Student: How does this antibody Fv sit on its target, the ascorbate-specific phosphotransferase enzyme IIB component?

Starting design: VH: QITLKESGPTLVKPTQTLTLTCTVSGFSLTVYRVHWIRQPPGKALEWLGVIGKGGTAQYNAAFMSRLTITKDNSKNQVVLTMNNMDPVDTATYYCARARGNGSGFTYWGQGTLVTVSS VL: DIQMTQSPSSLSASVGDRVTITCKASQDIRDYLAWYQQKPGKAPKLLIYDASSRATGVPDRFSGSGYGTDFTFTISSLQPEDIATYFCQQNYPNPRTFGQGTKLEIK

Target: MLQILTVCGAGLGSSFACQMSVDAVLKELGVEAKLDHTDISSVGGAKADIILSGKNFEKQFERYTLDCPTIFLDRLVDKNEIKEKLTPVLKDLGVL

The two are predicted to dock like this:
Amino acid sequence: MLQILTVCGAGLGSSFACQMSVDAVLKELGVEAKLDHTDISSVGGAKADIILSGKNFEKQFERYTLDCPTIFLDRLVDKNEIKEKLTPVLKDLGVL
Amino acid sequence: QITLKESGPTLVKPTQTLTLTCTVSGFSLTVYRVHWIRQPPGKALEWLGVIGKGGTAQYNAAFMSRLTITKDNSKNQVVLTMNNMDPVDTATYYCARARGNGSGFTYWGQGTLVTVSS
Amino acid sequence: DIQMTQSPSSLSASVGDRVTITCKASQDIRDYLAWYQQKPGKAPKLLIYDASSRATGVPDRFSGSGYGTDFTFTISSLQPEDIATYFCQQNYPNPRTFGQGTKLEIK
């Protein structure tokens, strides 16, 4: 099953809110996935097929050796932005 | 269908430069990293390096003085260049991709044997 | 760099036997451990990732366990088609490193 991780800074509320918005987008697209959330300090060890995070963390992600797509959002709870950026990745993974 | 395929010369003389091309299909090089791994005959696999989504490479320190990995996203090609080849560099060279972070290498090319001899 | 040491380096077994291969990491790699099967002239095939998760399409007789530095790969009932070399690989820091392999043969 596809694993999707939402990542934010300290205070896990925003990563969870992003997860809920991603879940809504996935339901709209008809895609099943296992969703989880964490903070940026834990992302290096994360097991995920797709990671979403805020654009303000893009530079910090460069130091991690990640083999999965990373999607950087201007607004973590913007379902339209999430759908626009997630759809091409889902198509590349063959789930759309 | 995700595929990777290595191409390039199969015979190189000592001191010459090896250039190998990995051609990928079924995924974007802007989304996934591609790794180079080699296997000397009868020996363990050796990780050479990886080309990142943004085009920055990381190299195994044992090879970094003579190794360059580049890519062309529009051509779906990743290029390995290794200078000053020696007979000990005789190996099958693979390009590979993971499915996700922490998942191991799910997708491999068939490999190309490169022999280094005079 | 993290050294991966497999044991044994070679193994002879009969069809139906339980086969066990071990892999030891020189540092804690948590569960970032993969097992591969490789037949002569072919690329490695991923069997196990995350120490114990079976890759898609891999038969149930293949299993893995472990955490930290000590890992075990098991074939519960050896089949003729399982004759191959098996490698562990740590998938945590670069450089990725591989065990030297265990060559599995029929008695």

Tutor: It mainly covers two target loops. The heavy chain surrounds the one containing Asp67, the light chain meets the one containing Lys47, and heavy Asn101 bridges them. Numbering is sequential along each chain. All structures and binding effects here are computed, not measured.

Student: Heavy Asn101, in CDR-H3, hydrogen-bonds to the target backbone at Ala46, Ala48 and Asp67 and rests against Leu66 and Cys68. What happens to binding on mutating asparagine 101 to tryptophan?

Tutor: Predicted binding deteriorates sharply. No reliable pose emerges, but the large ring probably cannot fit between the loops.

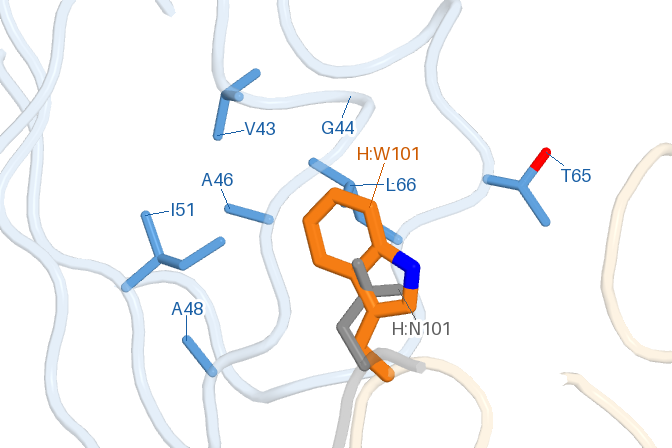
Heavy asparagine 101 (gray) to tryptophan (orange), with target residues including Ala46, Ala48 and Leu66 (blue). Here and below, any dashes link polar atoms that lie close in one sampled model; only those that persist from model to model count as bonds in the text.

Student: Heavy Ser28, in CDR-H1, has no lasting target contact. Will binding be less tight after mutating serine 28 to leucine?

Tutor: No, it is predicted to be about equally tight. Leucine also finds no stable partner, which probably explains it.

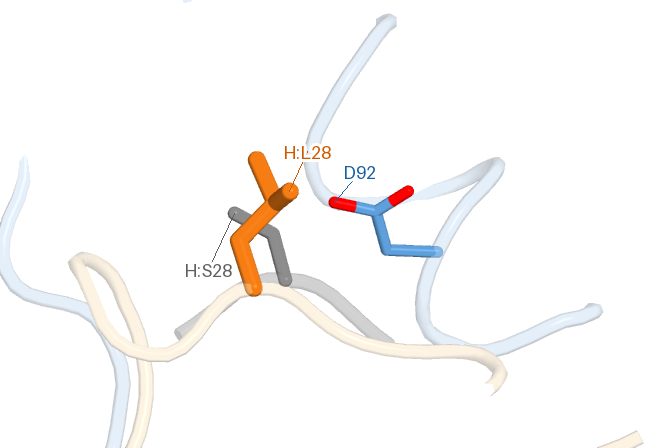
Heavy serine 28 to leucine, with target Asp92.

Student: Heavy Arg99, in CDR-H3, forms a salt bridge with target Asp49. Does arginine 99 to tyrosine lose or gain affinity?

Tutor: It loses predicted affinity. Tyrosine lies against target Leu93, and light Asp50 gains a salt bridge to target Lys47, but these apparently cannot replace the lost charge pair.

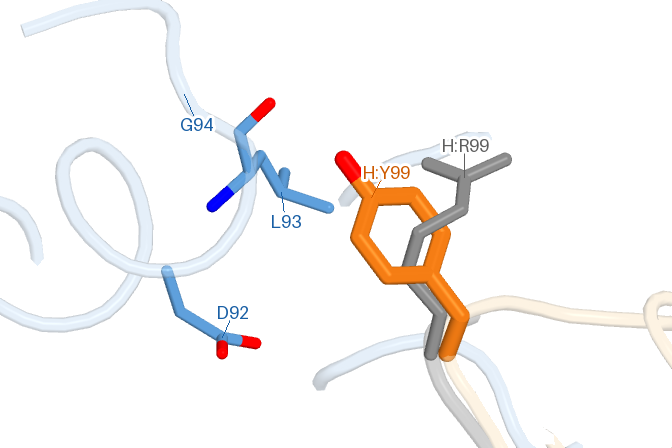
Heavy arginine 99 to tyrosine, with the old binder overlaid on the new pose near target Asp92, Leu93 and Gly94.

Student: Heavy His35, in CDR-H1, hydrogen-bonds to target Asp67. Is histidine 35 to lysine deleterious?

Tutor: No, it is predicted to be neutral. Lysine forms a salt bridge with Asp67, and light Asp50 forms one with target Lys47. Asp67 already pairs with heavy Arg33 and light Arg96, so more positive charge may add little.

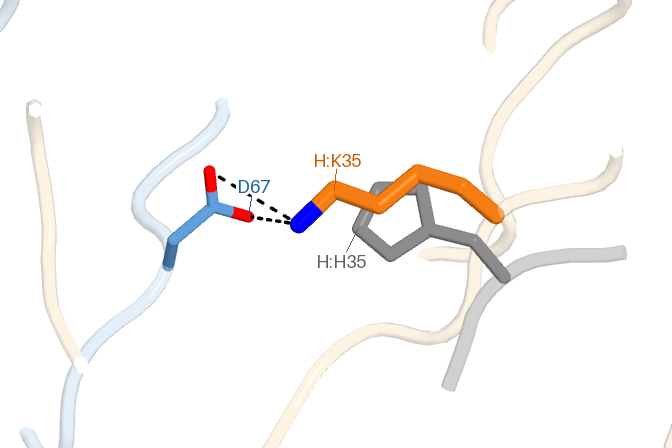
Heavy histidine 35 to lysine, with target Asp67.

Student: Would heavy asparagine 101 to glutamate, replacing the amide that bonds to the target backbone, leave binding unaffected?

Tutor: No, predicted binding drops. Glutamate keeps a bond to target Asp67's backbone but loses those to Ala46 and Ala48, and heavy Arg99 loses its salt bridge. Repulsion from the nearby Asp67 side chain probably adds to the cost.

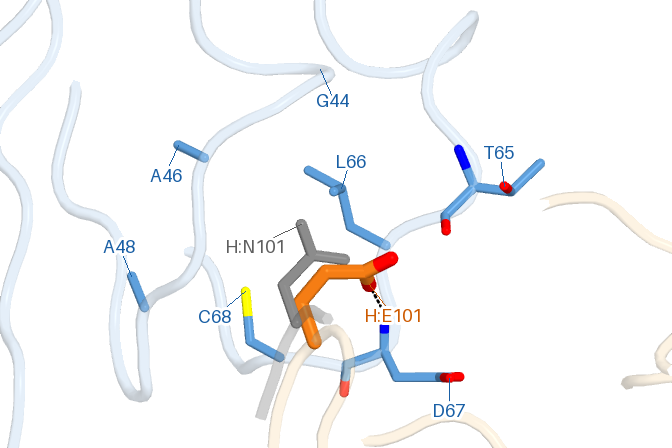
Heavy asparagine 101 to glutamate, with target Ala46, Ala48 and Asp67.

Student: Light Tyr32, in CDR-L1, hydrogen-bonds to target Gly45's backbone and leans on Lys47. What happens with tyrosine 32 to arginine?

Tutor: Modelled binding stays about level. Arginine keeps those contacts and adds a bond to target Ala46's backbone. Meanwhile, heavy Arg33 trades its salt bridge with target Asp67 for a bond to Tyr64's backbone, so gains and losses may cancel.

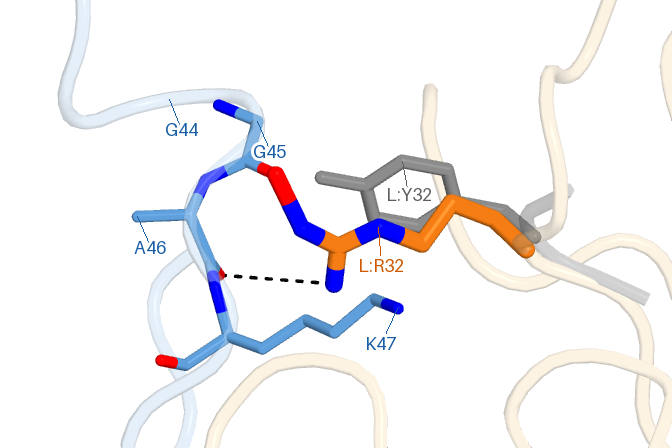
Light tyrosine 32 to arginine, with target Gly45, Ala46 and Lys47.

Student: Heavy Tyr32, in CDR-H1, rests on target Pro69. Will the target be held less tightly after tyrosine 32 to leucine?

Tutor: No, about as tightly, by prediction. Leucine touches target Pro69 and Leu93, heavy Phe27 reaches target Asp92, and light Asp50 pairs with target Lys47. The added contacts bring no clear benefit.

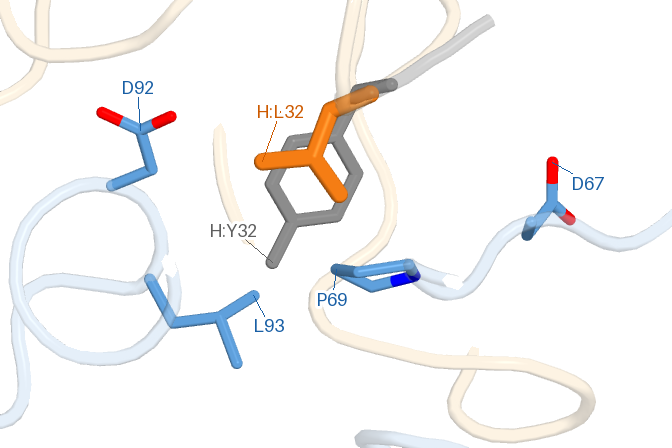
Heavy tyrosine 32 to leucine, with target Pro69, Asp92 and Leu93.

Student: Does heavy asparagine 101 to methionine, at the hydrogen-bonded bridge between the target loops, lose or gain affinity?

Tutor: It loses computed affinity. Methionine contacts both loops and keeps the main-chain bond to target Ala48, while light Asp50 slips off target Lys47. Nonpolar contact seems a poor substitute for the amide's hydrogen bonds.

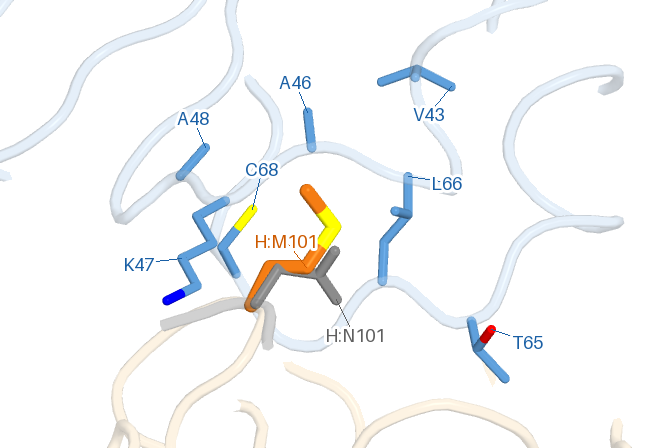
Heavy asparagine 101 to methionine, with target Ala46, Lys47, Ala48, Leu66 and Cys68.

Student: Heavy Asn101 also bonds to target Ala48 through its own backbone. Is asparagine 101 to proline deleterious?

Tutor: Yes, it is predicted to be. There is no trustworthy pose to explain why, though proline lacks both the side-chain amide and a backbone NH, and may distort the loop.

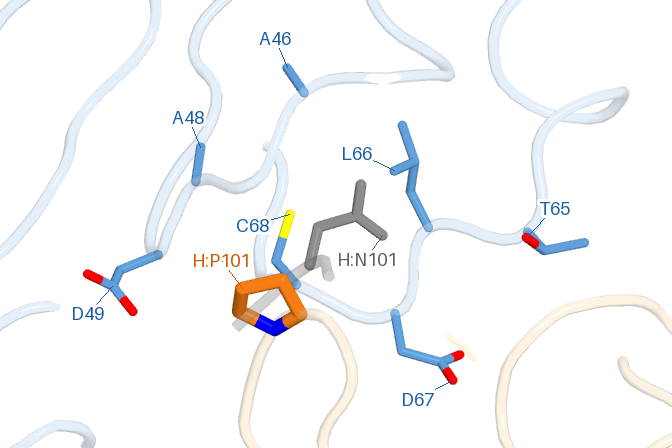
Heavy asparagine 101 to proline, with target Ala46, Ala48 and Asp67.

Student: Heavy Gln58, in CDR-H2, only grazes target Thr65. Would glutamine 58 to lysine leave binding unaffected relative to the current lead, still the starting design?

Tutor: No, predicted binding rises, and this variant becomes the current lead. Lysine settles against Thr65, light Asp50 forms a salt bridge with target Lys47, and light Tyr92 meets target Gly44. The closer packing probably helps, since that salt bridge also appears in variants that bring no gain.

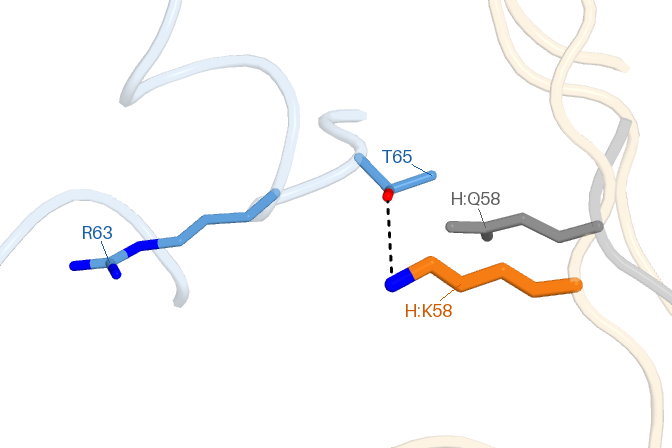
Heavy glutamine 58 to lysine, with target Arg63 and Thr65.

Student: In this lead, heavy Asn101 also bonds to target Gly44's backbone. What happens with asparagine 101 to leucine?

Tutor: Binding is expected to deteriorate badly, and the pose is uncertain. Leucine is close to asparagine in size, which suggests that the position needs polar groups as well as fit.

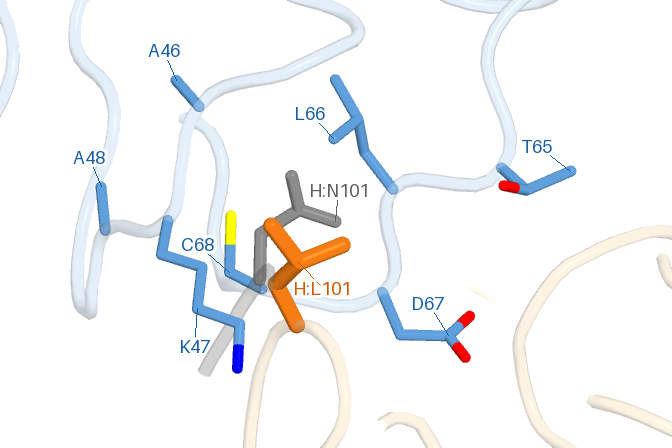
Heavy asparagine 101 to leucine, with target Ala46, Ala48 and Asp67.

Student: Heavy Lys53, in CDR-H2, hydrogen-bonds to target Thr70 and the backbone of Cys68. Will binding be less tight after lysine 53 to threonine?

Tutor: Yes, it is predicted to loosen. Threonine keeps no consistent contact, probably because it is too short to reach.

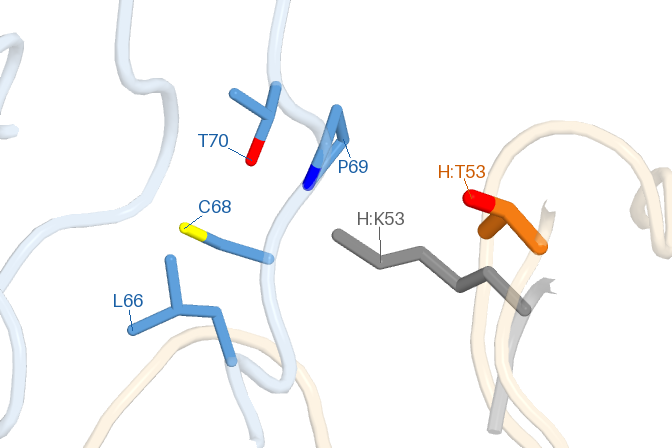
Heavy lysine 53 to threonine, with target Cys68, Pro69 and Thr70.

Student: Does heavy asparagine 101 to serine, shortening the residue that bonds to both target loops, lose or gain affinity?

Tutor: It loses modelled affinity. Serine bonds to the target backbone at Ala48, Asp67 and Cys68, but no longer at Gly44 or Ala46. Polarity apparently needs asparagine's reach too.

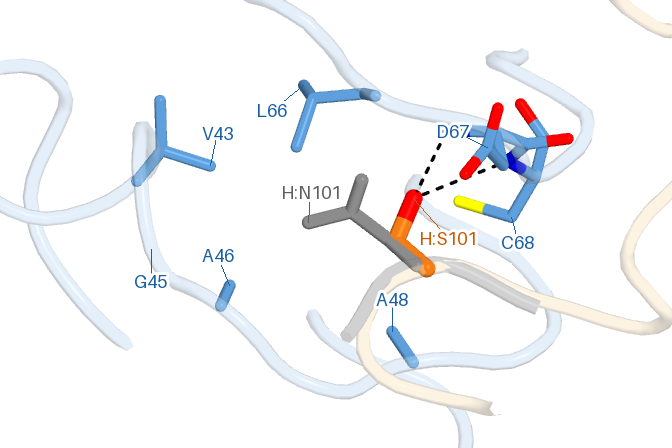
Heavy asparagine 101 to serine, with target Ala46, Ala48, Asp67 and Cys68.

Student: Heavy Ala98, in CDR-H3, sits against target Asp67. Is alanine 98 to tyrosine deleterious?

Tutor: Yes, predicted binding suffers. Tyrosine still touches Asp67, but light Tyr92 loses contact with target Gly44. The extra bulk may nudge the partners out of position.

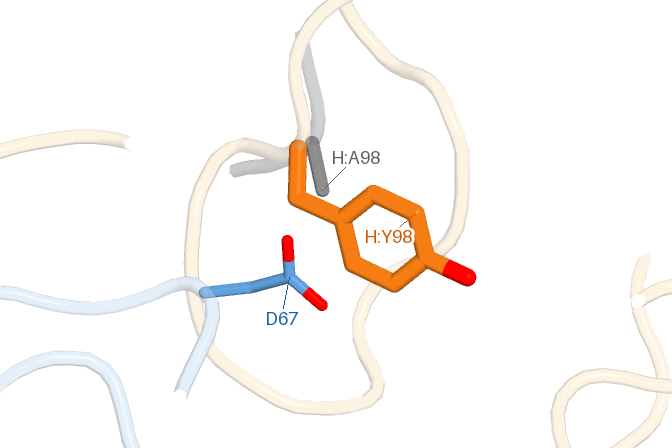
Heavy alanine 98 to tyrosine, with target Asp67.

Student: Heavy Arg33, in CDR-H1, lies along target Thr65, Leu66 and Asp67, bonding to Thr65's backbone and forming a salt bridge with Asp67. Would arginine 33 to glycine leave binding unaffected?

Tutor: No, predicted binding rises greatly, and this variant becomes the current lead, keeping heavy Lys58. Glycine only brushes Leu66 and Asp67, but heavy Tyr32 now meets target Asp67 and Cys68, and heavy Val50 meets target Thr65. Removing arginine probably lets its neighbors close in, while Asp67 retains heavy His35 and light Arg96 as partners.

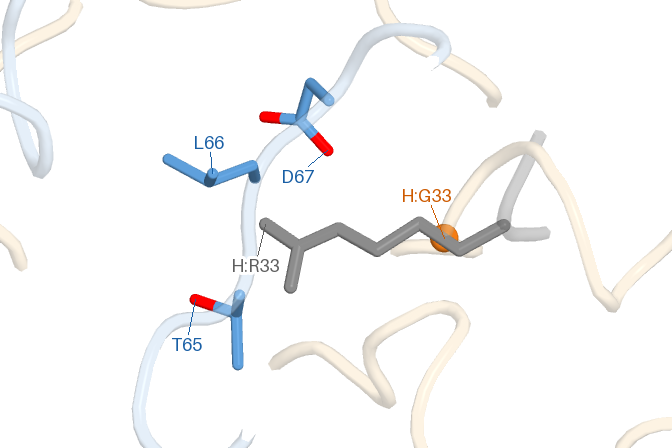
Heavy arginine 33 to glycine, with target Thr65, Leu66 and Asp67.

Student: Heavy Gly52, in CDR-H2, makes marginal contact with target Thr65. What happens with glycine 52 to asparagine?

Tutor: Computed binding deteriorates sharply. Asparagine bonds to target Tyr64's backbone and presses on Thr65, but heavy Tyr32 loses target Asp67, and light Tyr92 loses target Gly44 and Gly45. The added side chain may wedge the surfaces apart.

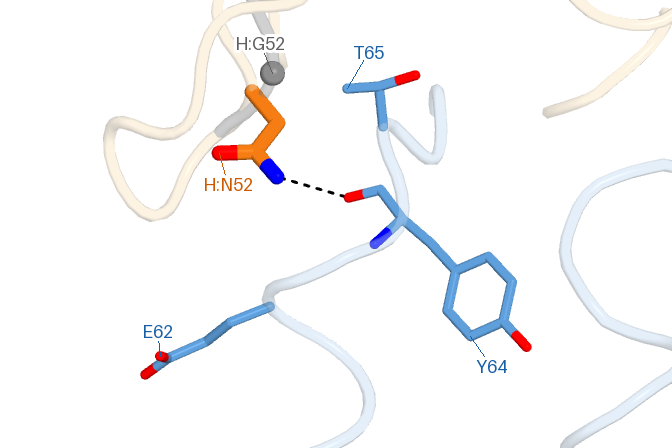
Heavy glycine 52 to asparagine, with target Glu62, Tyr64 and Thr65.

Student: Which design comes out best overall?

Tutor: The one combining heavy glutamine 58 to lysine with heavy arginine 33 to glycine. It is predicted to bind far better than the start, with a confidently modelled interface.

Final design: VH: QITLKESGPTLVKPTQTLTLTCTVSGFSLTVYGVHWIRQPPGKALEWLGVIGKGGTAKYNAAFMSRLTITKDNSKNQVVLTMNNMDPVDTATYYCARARGNGSGFTYWGQGTLVTVSS VL: DIQMTQSPSSLSASVGDRVTITCKASQDIRDYLAWYQQKPGKAPKLLIYDASSRATGVPDRFSGSGYGTDFTFTISSLQPEDIATYFCQQNYPNPRTFGQGTKLEIK

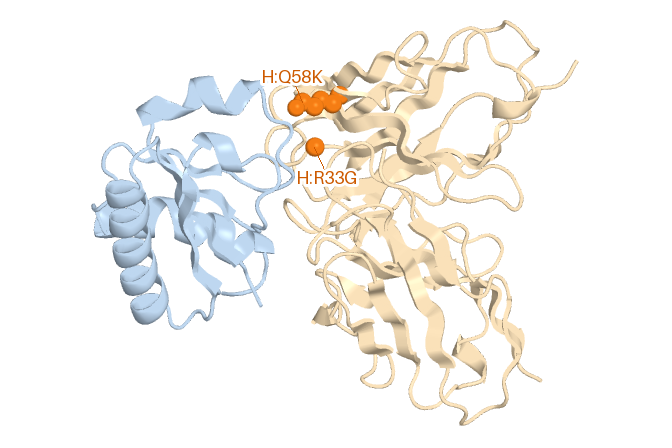
The final complex, with the target pale blue, the binder pale orange and side chains that differ from the start as orange spheres.

Student: So what does this target want from a binder?

Tutor: The predictions favor asparagine at heavy 101, where a compact, neutral amide suits the exposed backbone of the target loops. Every replacement tried fares worse. They also favor long, positively charged side chains at heavy 99 for target Asp49, at heavy 53 for target Cys68 and Thr70, and at heavy 58 against target Thr65.

In the best model, heavy His35 and light Arg96 hold target Asp67, while light Asp31, Tyr32 and Asp50 surround target Lys47. Heavy 28, 32 and 35 and light 32 tolerate the mutations tried, without benefit.

Finally, the predictions favor small residues where the surfaces come close: glycine at heavy 33 and 52, and alanine at heavy 98. They argue against bulk there, even when it offers a hydrogen bond or salt bridge, because it appears to cost packing elsewhere.